# A minibinder on the helices and loops of a Paenibacillus DUF2507 protein

The binder covers a patch of helices and loops on a DUF2507 domain-containing protein from Paenibacillus. The patch includes a helix near the target's N-terminus, a tryptophan-bearing loop that leads into an acidic helix, and a second loop that runs into a methionine and an asparagine. The binder is a 68-residue miniprotein with four helices.

Target sequence: MGNEARLSQNTAILLERARRKGFTDEQLLGIIRSGDVSPLTKVNEEWYTYDDFLTYAAEHGELLEQAVAEGYRITFNTMNGLKIWLETRFGIEEGIDFTRGEGKYTGLTLSEADLEALRSGLAANWVILEEGEASGPKRTVTLSVRALSGLQ

Starting binder: MDEIDEKLREAFMEFFEEIKEQNPEIAEEFLFKFEILEKKTRKDKKLKKKLIQALELGDFDYFEYLAR

The predicted pose of the binder on its target:
């Protein structure tokens, strides 16, 4: 239906980064419900911080509890933000698991479960182009900026 | 030029070039806002790191939120 949580790509990346750092969904829900961001600021990095994670979401109507419990869709992806999200969410690396092109990422090879997560989370300004038959446990796709893809 | 200032401008230019390809008019609006907001944050090094994060992630709404 149309009630999925919508997150900026910054919020989505920070959420997935927290999961990579070992925060469980229960811990994340507890932090969100308490309004106390301090457990997350302990995993701040020089270029990535959680200081505004809760306040930004509140001000912009981002439904963090629903995003954690039920999933989310990113509102808009840039090339770099999408790269970081892919790497963080799926544990993959550009240059090894996928290749950057002009307005696209190619050779992205994911399990069916990860592909479903990609379909659910990827912003609408991008499209997923399947490159061939499913063979074995993984499928290879191309992600392309919709405006540059020739599809509409 | 300070290393962090160079990183901030570099992050913005990469973002700007990407948006310019998709919508030149919105990209010019972002450039104008960036020039104003960069001056407002000139002496706040901690804030500049957050601004670089926002631009590295391509989130100009978050950039504006931080720089308000």
């Amino acid at each position: 239906m149309g009630n999925e949580a919508r997150l900026s790509q910054n919020t989505a990346i920070l959420l997935e980064r927290a999961r990579r750092k070992g925060f469980t969904d229960e811990q994340l829900l507890g932090i969100i419900r308490s309004g106390d961001v301090s457990p997350l600021t302990k995993v701040n990095e020089e270029w990535y911080t959680y200081d505004d994670f809760l306040t930004y979401a509140a001000e912009h109507g981002e439904l963090l509890e629903q995003a954690v419990a039920e999933g989310y869709r990113i509102t808009f992806n840039t090339m770099n933000g999408l790269k970081i999200w892919l790497e963080t969410r799926f544990g993959i690396e550009e240059g090894i698991d996928f290749t950057r092109g002009e307005g696209k990422y190619t050779g992205l090879t994911l399990s069916e479960a990860d592909l479903e997560a990609l379909r659910s989370g990827l912003a609408a300004n991008w499209v997923i182009l399947e490159e061939g038959e499913a063979s074995g446990p993984k499928r290879t796709v191309t992600l392309s900026v919709r405006a540059l893809s020739g599809l509409q | 030029m300070d290393e962090i200032d160079e990183k901030l401008r570099e992050a913005f230019m990469e973002f700007f070039e990407e948006i310019k390809e998709q919508n030149p008019e919105i990209a010019e609006e972002f450039l104008f806002k960036f020039e104003i907001l960069e001056k407002k944050t000139r002496k706040d090094k901690k804030l500049k790191k957050k601004l670089i994060q926002a631009l590295e992630l391509g989130d100009f709404d978050y950039f504006e939120y931080l720089a308000r």

All structures and binding effects here come from computation, and none has been measured. Each round mutates the working design, the best one so far, and is compared with it. Mutations are always in the binder.

## Helices 3 and 4 along the target's acidic stretch

Round 1 combines E56R and Y62R. Per the model, binding moves downward. Binder E56 hydrogen-bonds to target N80, while Y62 rests against target N10, D52 and Y56 and hydrogen-bonds to D52. With the arginines in place, the model cannot position the binder reliably, and the effects of the two mutations cannot be separated.

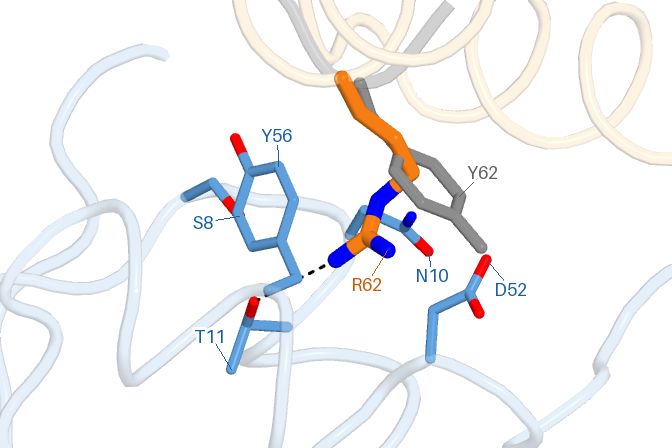
Y62R near target N10, D52 and Y56, with the old side chain in gray, the new one in orange and target residues in blue. Here and below, any dashes link polar atoms that lie close in one sampled model; only those that persist from model to model count as bonds in the text.

In round 2, I52V and Y62R together are predicted to impair binding. Valine shortens a side chain that leans on target W47, and the binder's placement is again uncertain. Suspicion falls on the shared Y62R: arginine could pair with target D52, but may be a poor substitute for a ring.

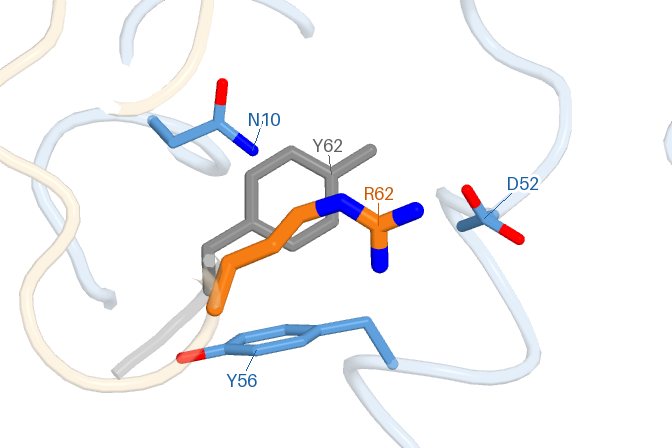
Y62R laid onto the earlier design's pose, beside target N10, D52 and Y56.

Round 3 tries L57G, and the predicted outlook is neutral. Glycine gives up leucine's packing against target N10, I13 and I84 but keeps the backbone hydrogen bond to Q9. Binder Y62 also gains a backbone hydrogen bond with target Y56. Leucine's side chain apparently contributes little here, and the starting design remains the working design.

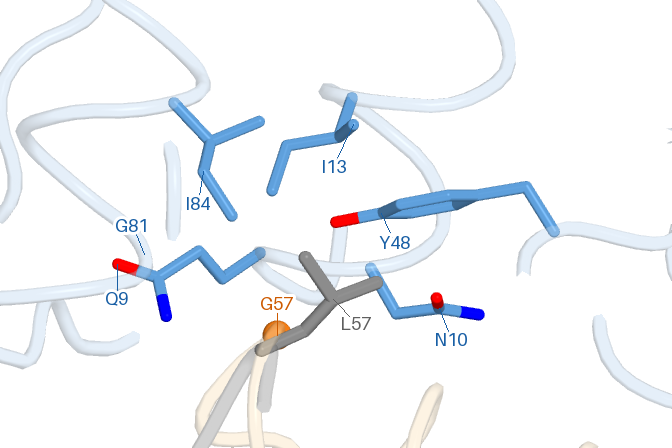
L57G among target Q9, N10, I13, Y48 and I84.

After K49D and L66D in round 4, modelled binding drops. K49 lies against target W47 and forms a salt bridge with E46, while L66 grazes target D52. No dependable pose emerges for the variant. Both aspartates would sit near target acids, so charge repulsion is a plausible cause.

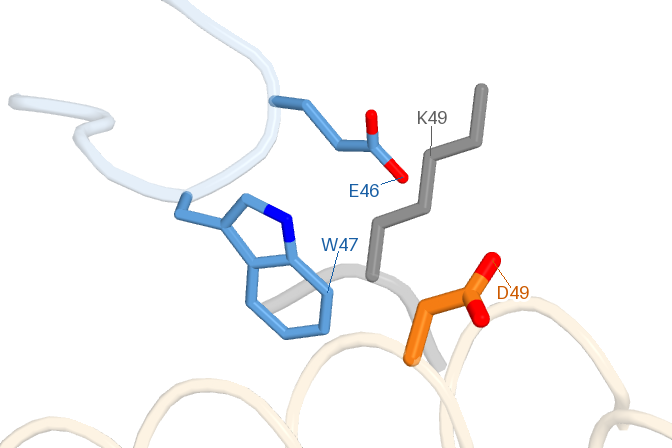
K49D beside target E46 and W47.

Round 5 introduces K50R, which is predicted to have about no effect and is not kept. Arginine preserves lysine's salt bridges with target D51 and D52. Elsewhere, binder L57 gains a backbone hydrogen bond to target T78, and binder I19 leaves target F76. Either positive side chain seems to serve.

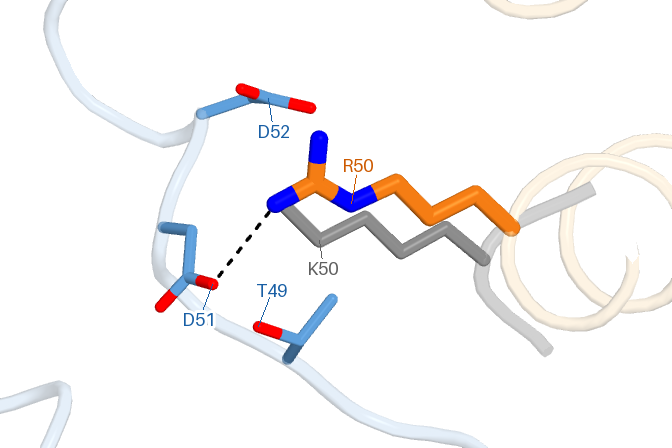
K50R beside target T49, D51 and D52.

For K50Y in round 6, the computed outlook is negative. Tyrosine cannot form the salt bridges to target D51 and D52, and the model no longer settles on a placement. Together with the arginine result, this suggests that position 50 needs a positive charge or at least a flexible side chain.

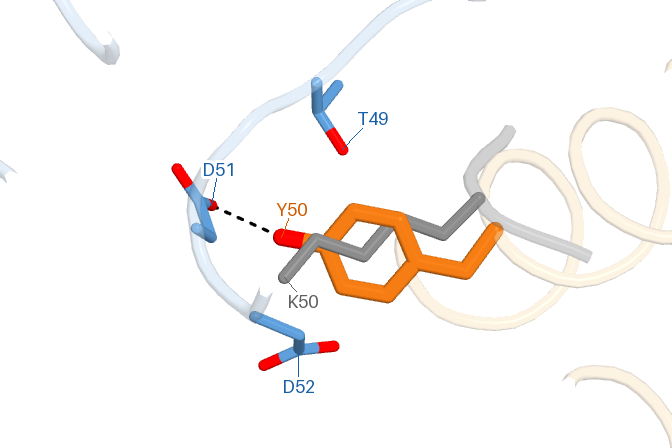
K50Y beside target T49, D51 and D52.

## The end of helix 3 and the target's tryptophan loop

Round 7 tries L57F, and predicted binding moves sharply upward. Phenylalanine keeps leucine's contacts with target Q9, N10, I13 and I84 and also reaches Y48. Binder I4 now meets target W47 and binder Q53 hydrogen-bonds to the Y48 backbone, although binder I19 leaves target F76. The ring probably fills space that leucine and glycine both leave open. L57F joins the working design.

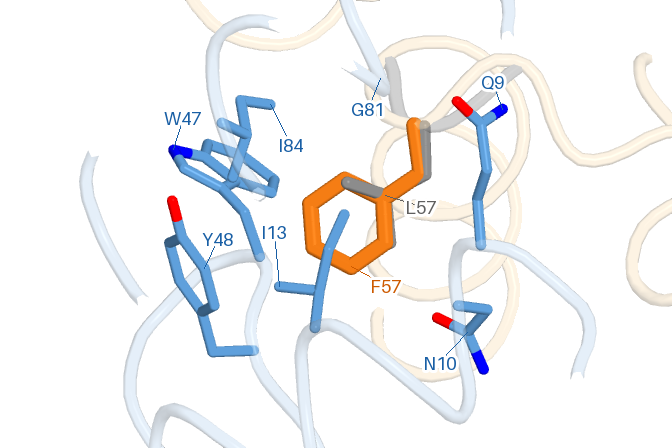
L57F among target Q9, N10, I13, W47, Y48 and I84.

When introduced together in round 8, I4A and E56L are predicted to improve binding. Alanine relinquishes I4's contact with target W47. L56 takes up a place against that tryptophan, giving up one hydrogen bond to target N80 but keeping the backbone one. Binder Q53 gains a hydrogen bond to target T49, while binder K50 loses its salt bridge to target D51. Leucine should suit an aromatic neighbour, though neither mutation is tested alone. Both are carried forward.

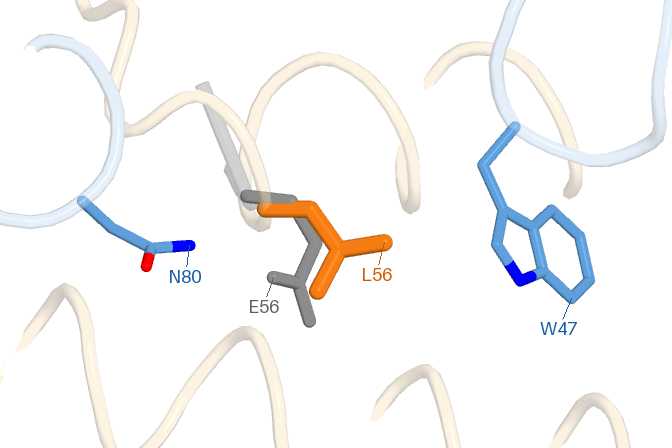
E56L beside target W47 and N80.

## Helix 4 against the acidic helix

Round 9 pairs E14I with Y65L, and the predicted outlook is strongly negative. I14 settles against target N80, which glutamate only brushed. Binder Y65 spans target D52, Y56 and H60 and hydrogen-bonds to T55, whereas leucine reaches only Y56. Binder Q53, F57 and D59 also lose hydrogen bonds. The shrunken footprint at 65 is the likelier cause, but E14I may contribute.

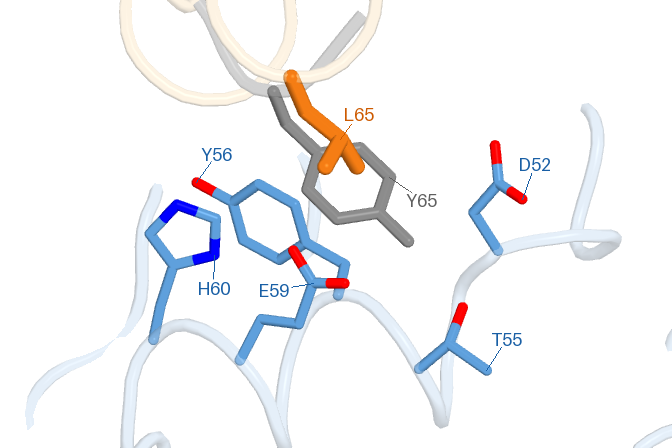
Y65L facing target D52, T55, Y56, E59 and H60.

With Y62T in round 10, modelled binding falls steeply, and the binder has no trustworthy placement. This mutation stands alone, so it shows directly that position 62 matters in the model. Threonine has a hydroxyl, but is presumably too short to bond with target D52 while covering N10 and Y56.

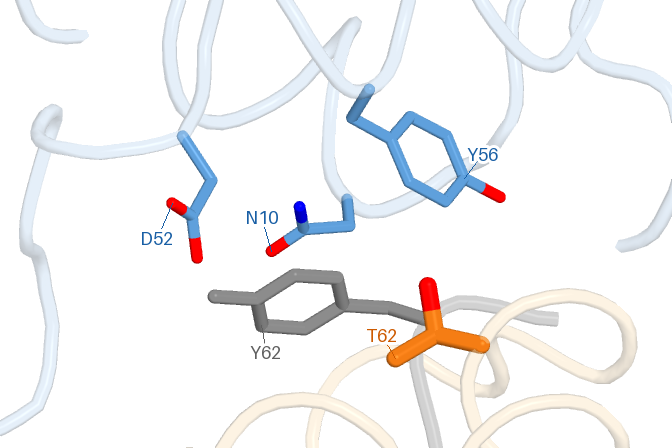
Y62T beside target N10, D52 and Y56.

In round 11, I52M and Y65F are predicted to weaken binding. Methionine keeps isoleucine's contact with target W47. Phenylalanine lies along target D52, Y56, E59 and H60, but has no hydroxyl for T55. Binder K7 also leaves target W47, and binder Q53 loses its bond to the target's Y48 backbone. Both replacements of Y65 forfeit the T55 bond, which hints that the hydroxyl matters.

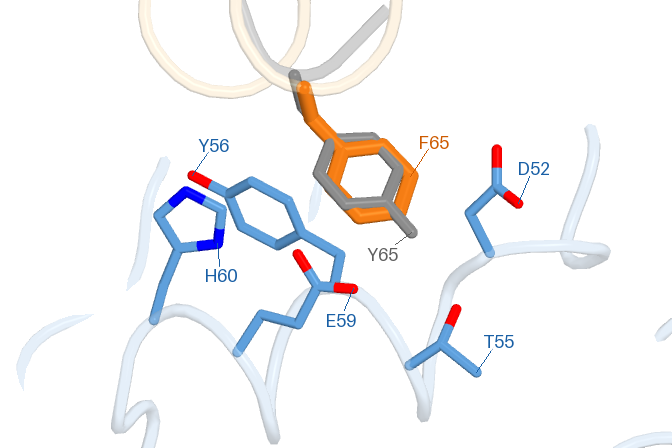
Y65F facing target D52, T55, Y56, E59 and H60.

## Around the target's N-terminal helix

Round 12 brings E3R and F57I, and the computed outlook is positive. R3 skims target E46 and W47, where glutamate made no lasting contact. I57 packs against target Q9, N10, I13 and Y48 and keeps backbone hydrogen bonds with T78 and G81, but drops the I84 contact and the bond to Q9. Binder Q53 loses its bond to target T49.

These contacts do not clearly explain the gain. A positive charge near target E46 may help, and reaching target Y48 may matter more than having a ring at 57. Both mutations enter the working design.

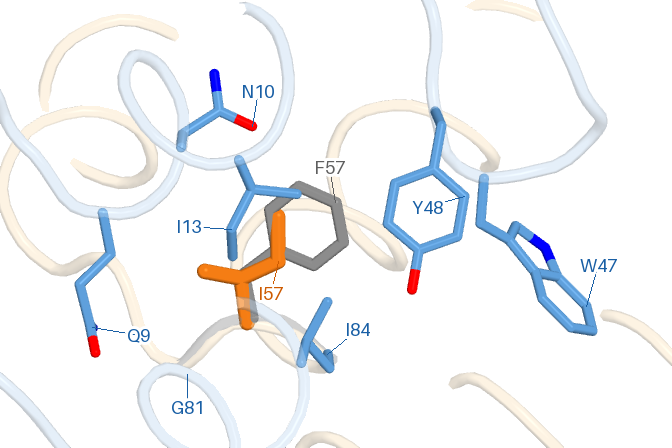
F57I among target Q9, N10, I13, W47, Y48 and I84.

After Y62L and R68N in round 13, predicted binding moves downward. Leucine still touches target N10 and Y56 but loses both the packing and the hydrogen bond with D52. Asparagine gives up R68's salt bridge to target E59. Binder L56 also loses its backbone bond to target N80. Each mutation removes a partner for a target acid, so either could be responsible.

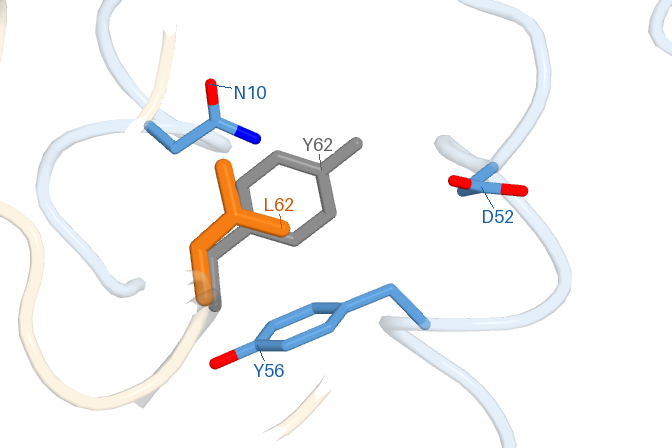
Y62L beside target N10, D52 and Y56.

Round 14 introduces N23H and D59N, which are expected to impair binding. H23 makes fuller contact with target F76 than asparagine did. Binder D59 hydrogen-bonds to target S8 and the backbone of Q9 and N10, and of these bonds N59 keeps only the one to Q9. Aspartate probably caps the start of this target helix better than a neutral amide can.

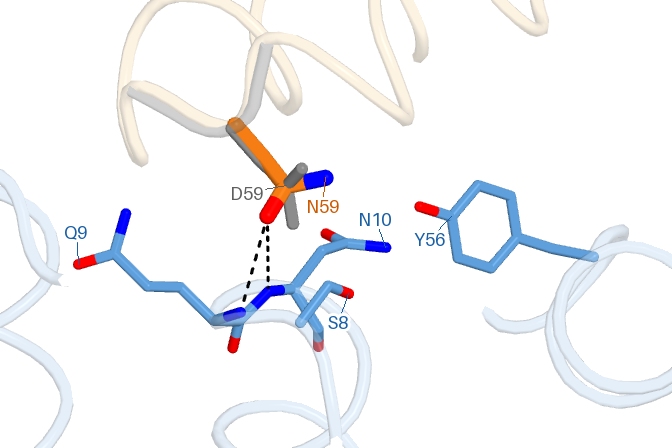
D59N beside target S8, Q9 and N10.

For F15D with Y62A in round 15, the modelled outlook is strongly negative, and the pose is unresolved. Alanine removes the ring that meets target N10, D52 and Y56, echoing Y62T. F15 only grazes target T78, but replacing it with a charged residue could also disturb the binder's own fold.

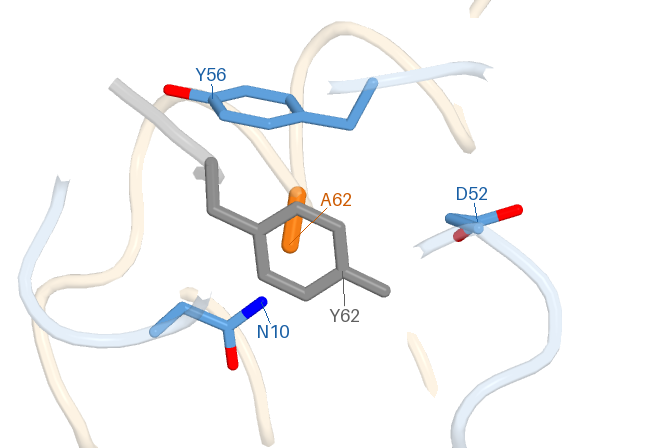
Y62A laid onto the earlier design's pose, beside target N10, D52 and Y56.

## The rim and the loop before helix 4

Round 16 combines E10D and Q22I, and predicted binding moves neither up nor down. Binder position 10 stays clear of the target with either acid. I22 rests on target F76, where glutamine brushed V145, and binder E14 gains a hydrogen bond to target N80. The added contacts bring no evident benefit, and neither mutation is kept.

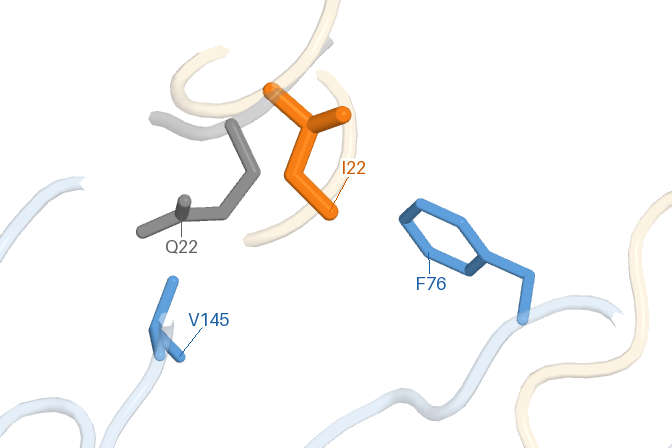
Q22I near target F76 and V145.

In round 17, T41S and D61G are predicted to leave binding about the same. Binder position 41 stays off the interface, and position 61 only skirts target Y56 before and after. Binder K50 loses its packing on target D52 at no apparent cost. The working design is unchanged.

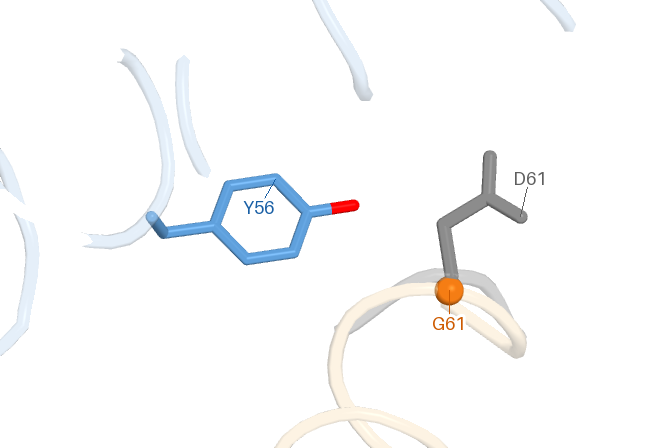
D61G near target Y56.

Round 18 tries E6K and E21S, with a neutral computed outlook. Neither helix 1 position holds a steady contact with the target in either form, which probably explains why changing their charges matters so little. The pair is not adopted.

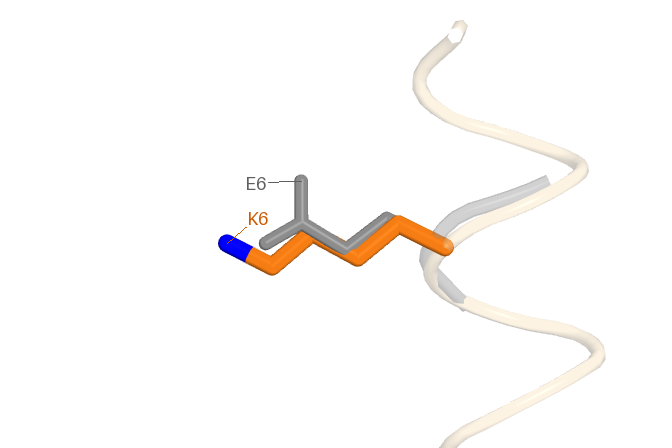
E6K, with no target residue close enough to be drawn.

With D59Q in round 19, modelled binding declines. Glutamine keeps the hydrogen bonds to the backbone of target Q9 and N10, but merely rests against S8. Both amides tried here lose the S8 hydrogen bond and the negative charge, suggesting that one or both of these matter.

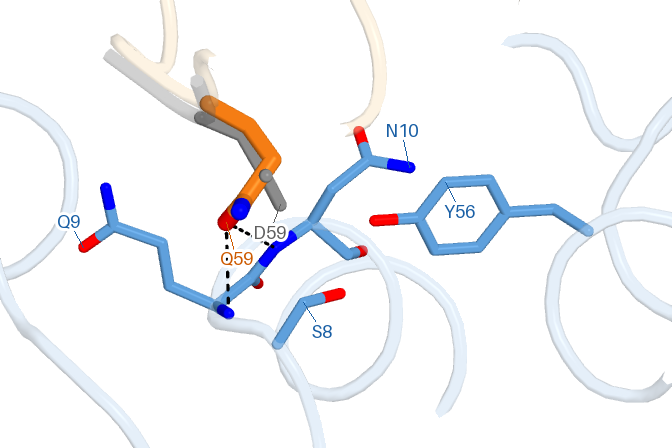
D59Q beside target S8, Q9 and N10.

## The whole interface

The best design comes from round 12 and differs from the start by E3R, I4A, E56L and L57I. It is predicted to bind far better than the starting binder, and the model is confident in its interface.

Final binder: MDRADEKLREAFMEFFEEIKEQNPEIAEEFLFKFEILEKKTRKDKKLKKKLIQALLIGDFDYFEYLAR

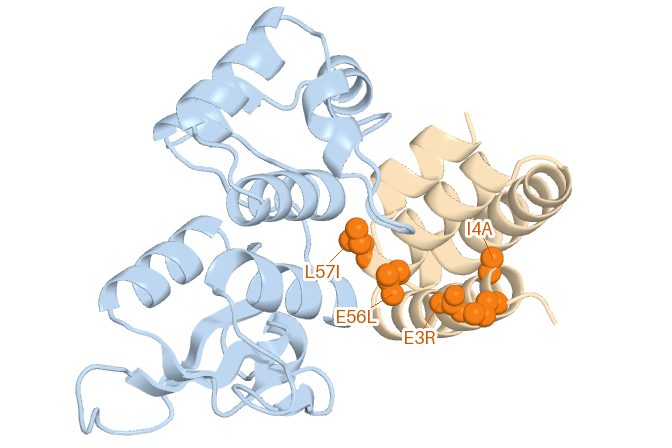
The final complex, with the target in pale blue, the binder in pale orange and side chains that differ from the start as orange spheres.

At binder position 57, the predictions favor a hydrophobic side chain that reaches target Y48 as well as N10 and I13. Phenylalanine does this, as does isoleucine, tested alongside E3R. Target W47 is surrounded by binder K7, K49, I52, Q53 and L56, and leucine at 56 is favored in combination with I4A.

Along the acidic helix, the predictions favor tyrosine at binder positions 62 and 65, with rings for packing and hydroxyls for target D52 and T55. The evidence is firmer at 62, since 65 was never changed alone. They also favor lysine or arginine at binder position 50, facing target D52, and aspartate at binder position 59, facing target S8 and the adjoining backbone. Retaining binder K49 and R68 is prudent, though both were tested only in pairs.

The changes to avoid, according to the predictions, are replacing either tyrosine, putting an amide at 59 or tyrosine at 50, and probably adding acids beside the target's own. Binder positions 6, 10, 21, 22, 41 and 61 tolerate the mutations tried, with no predicted gain.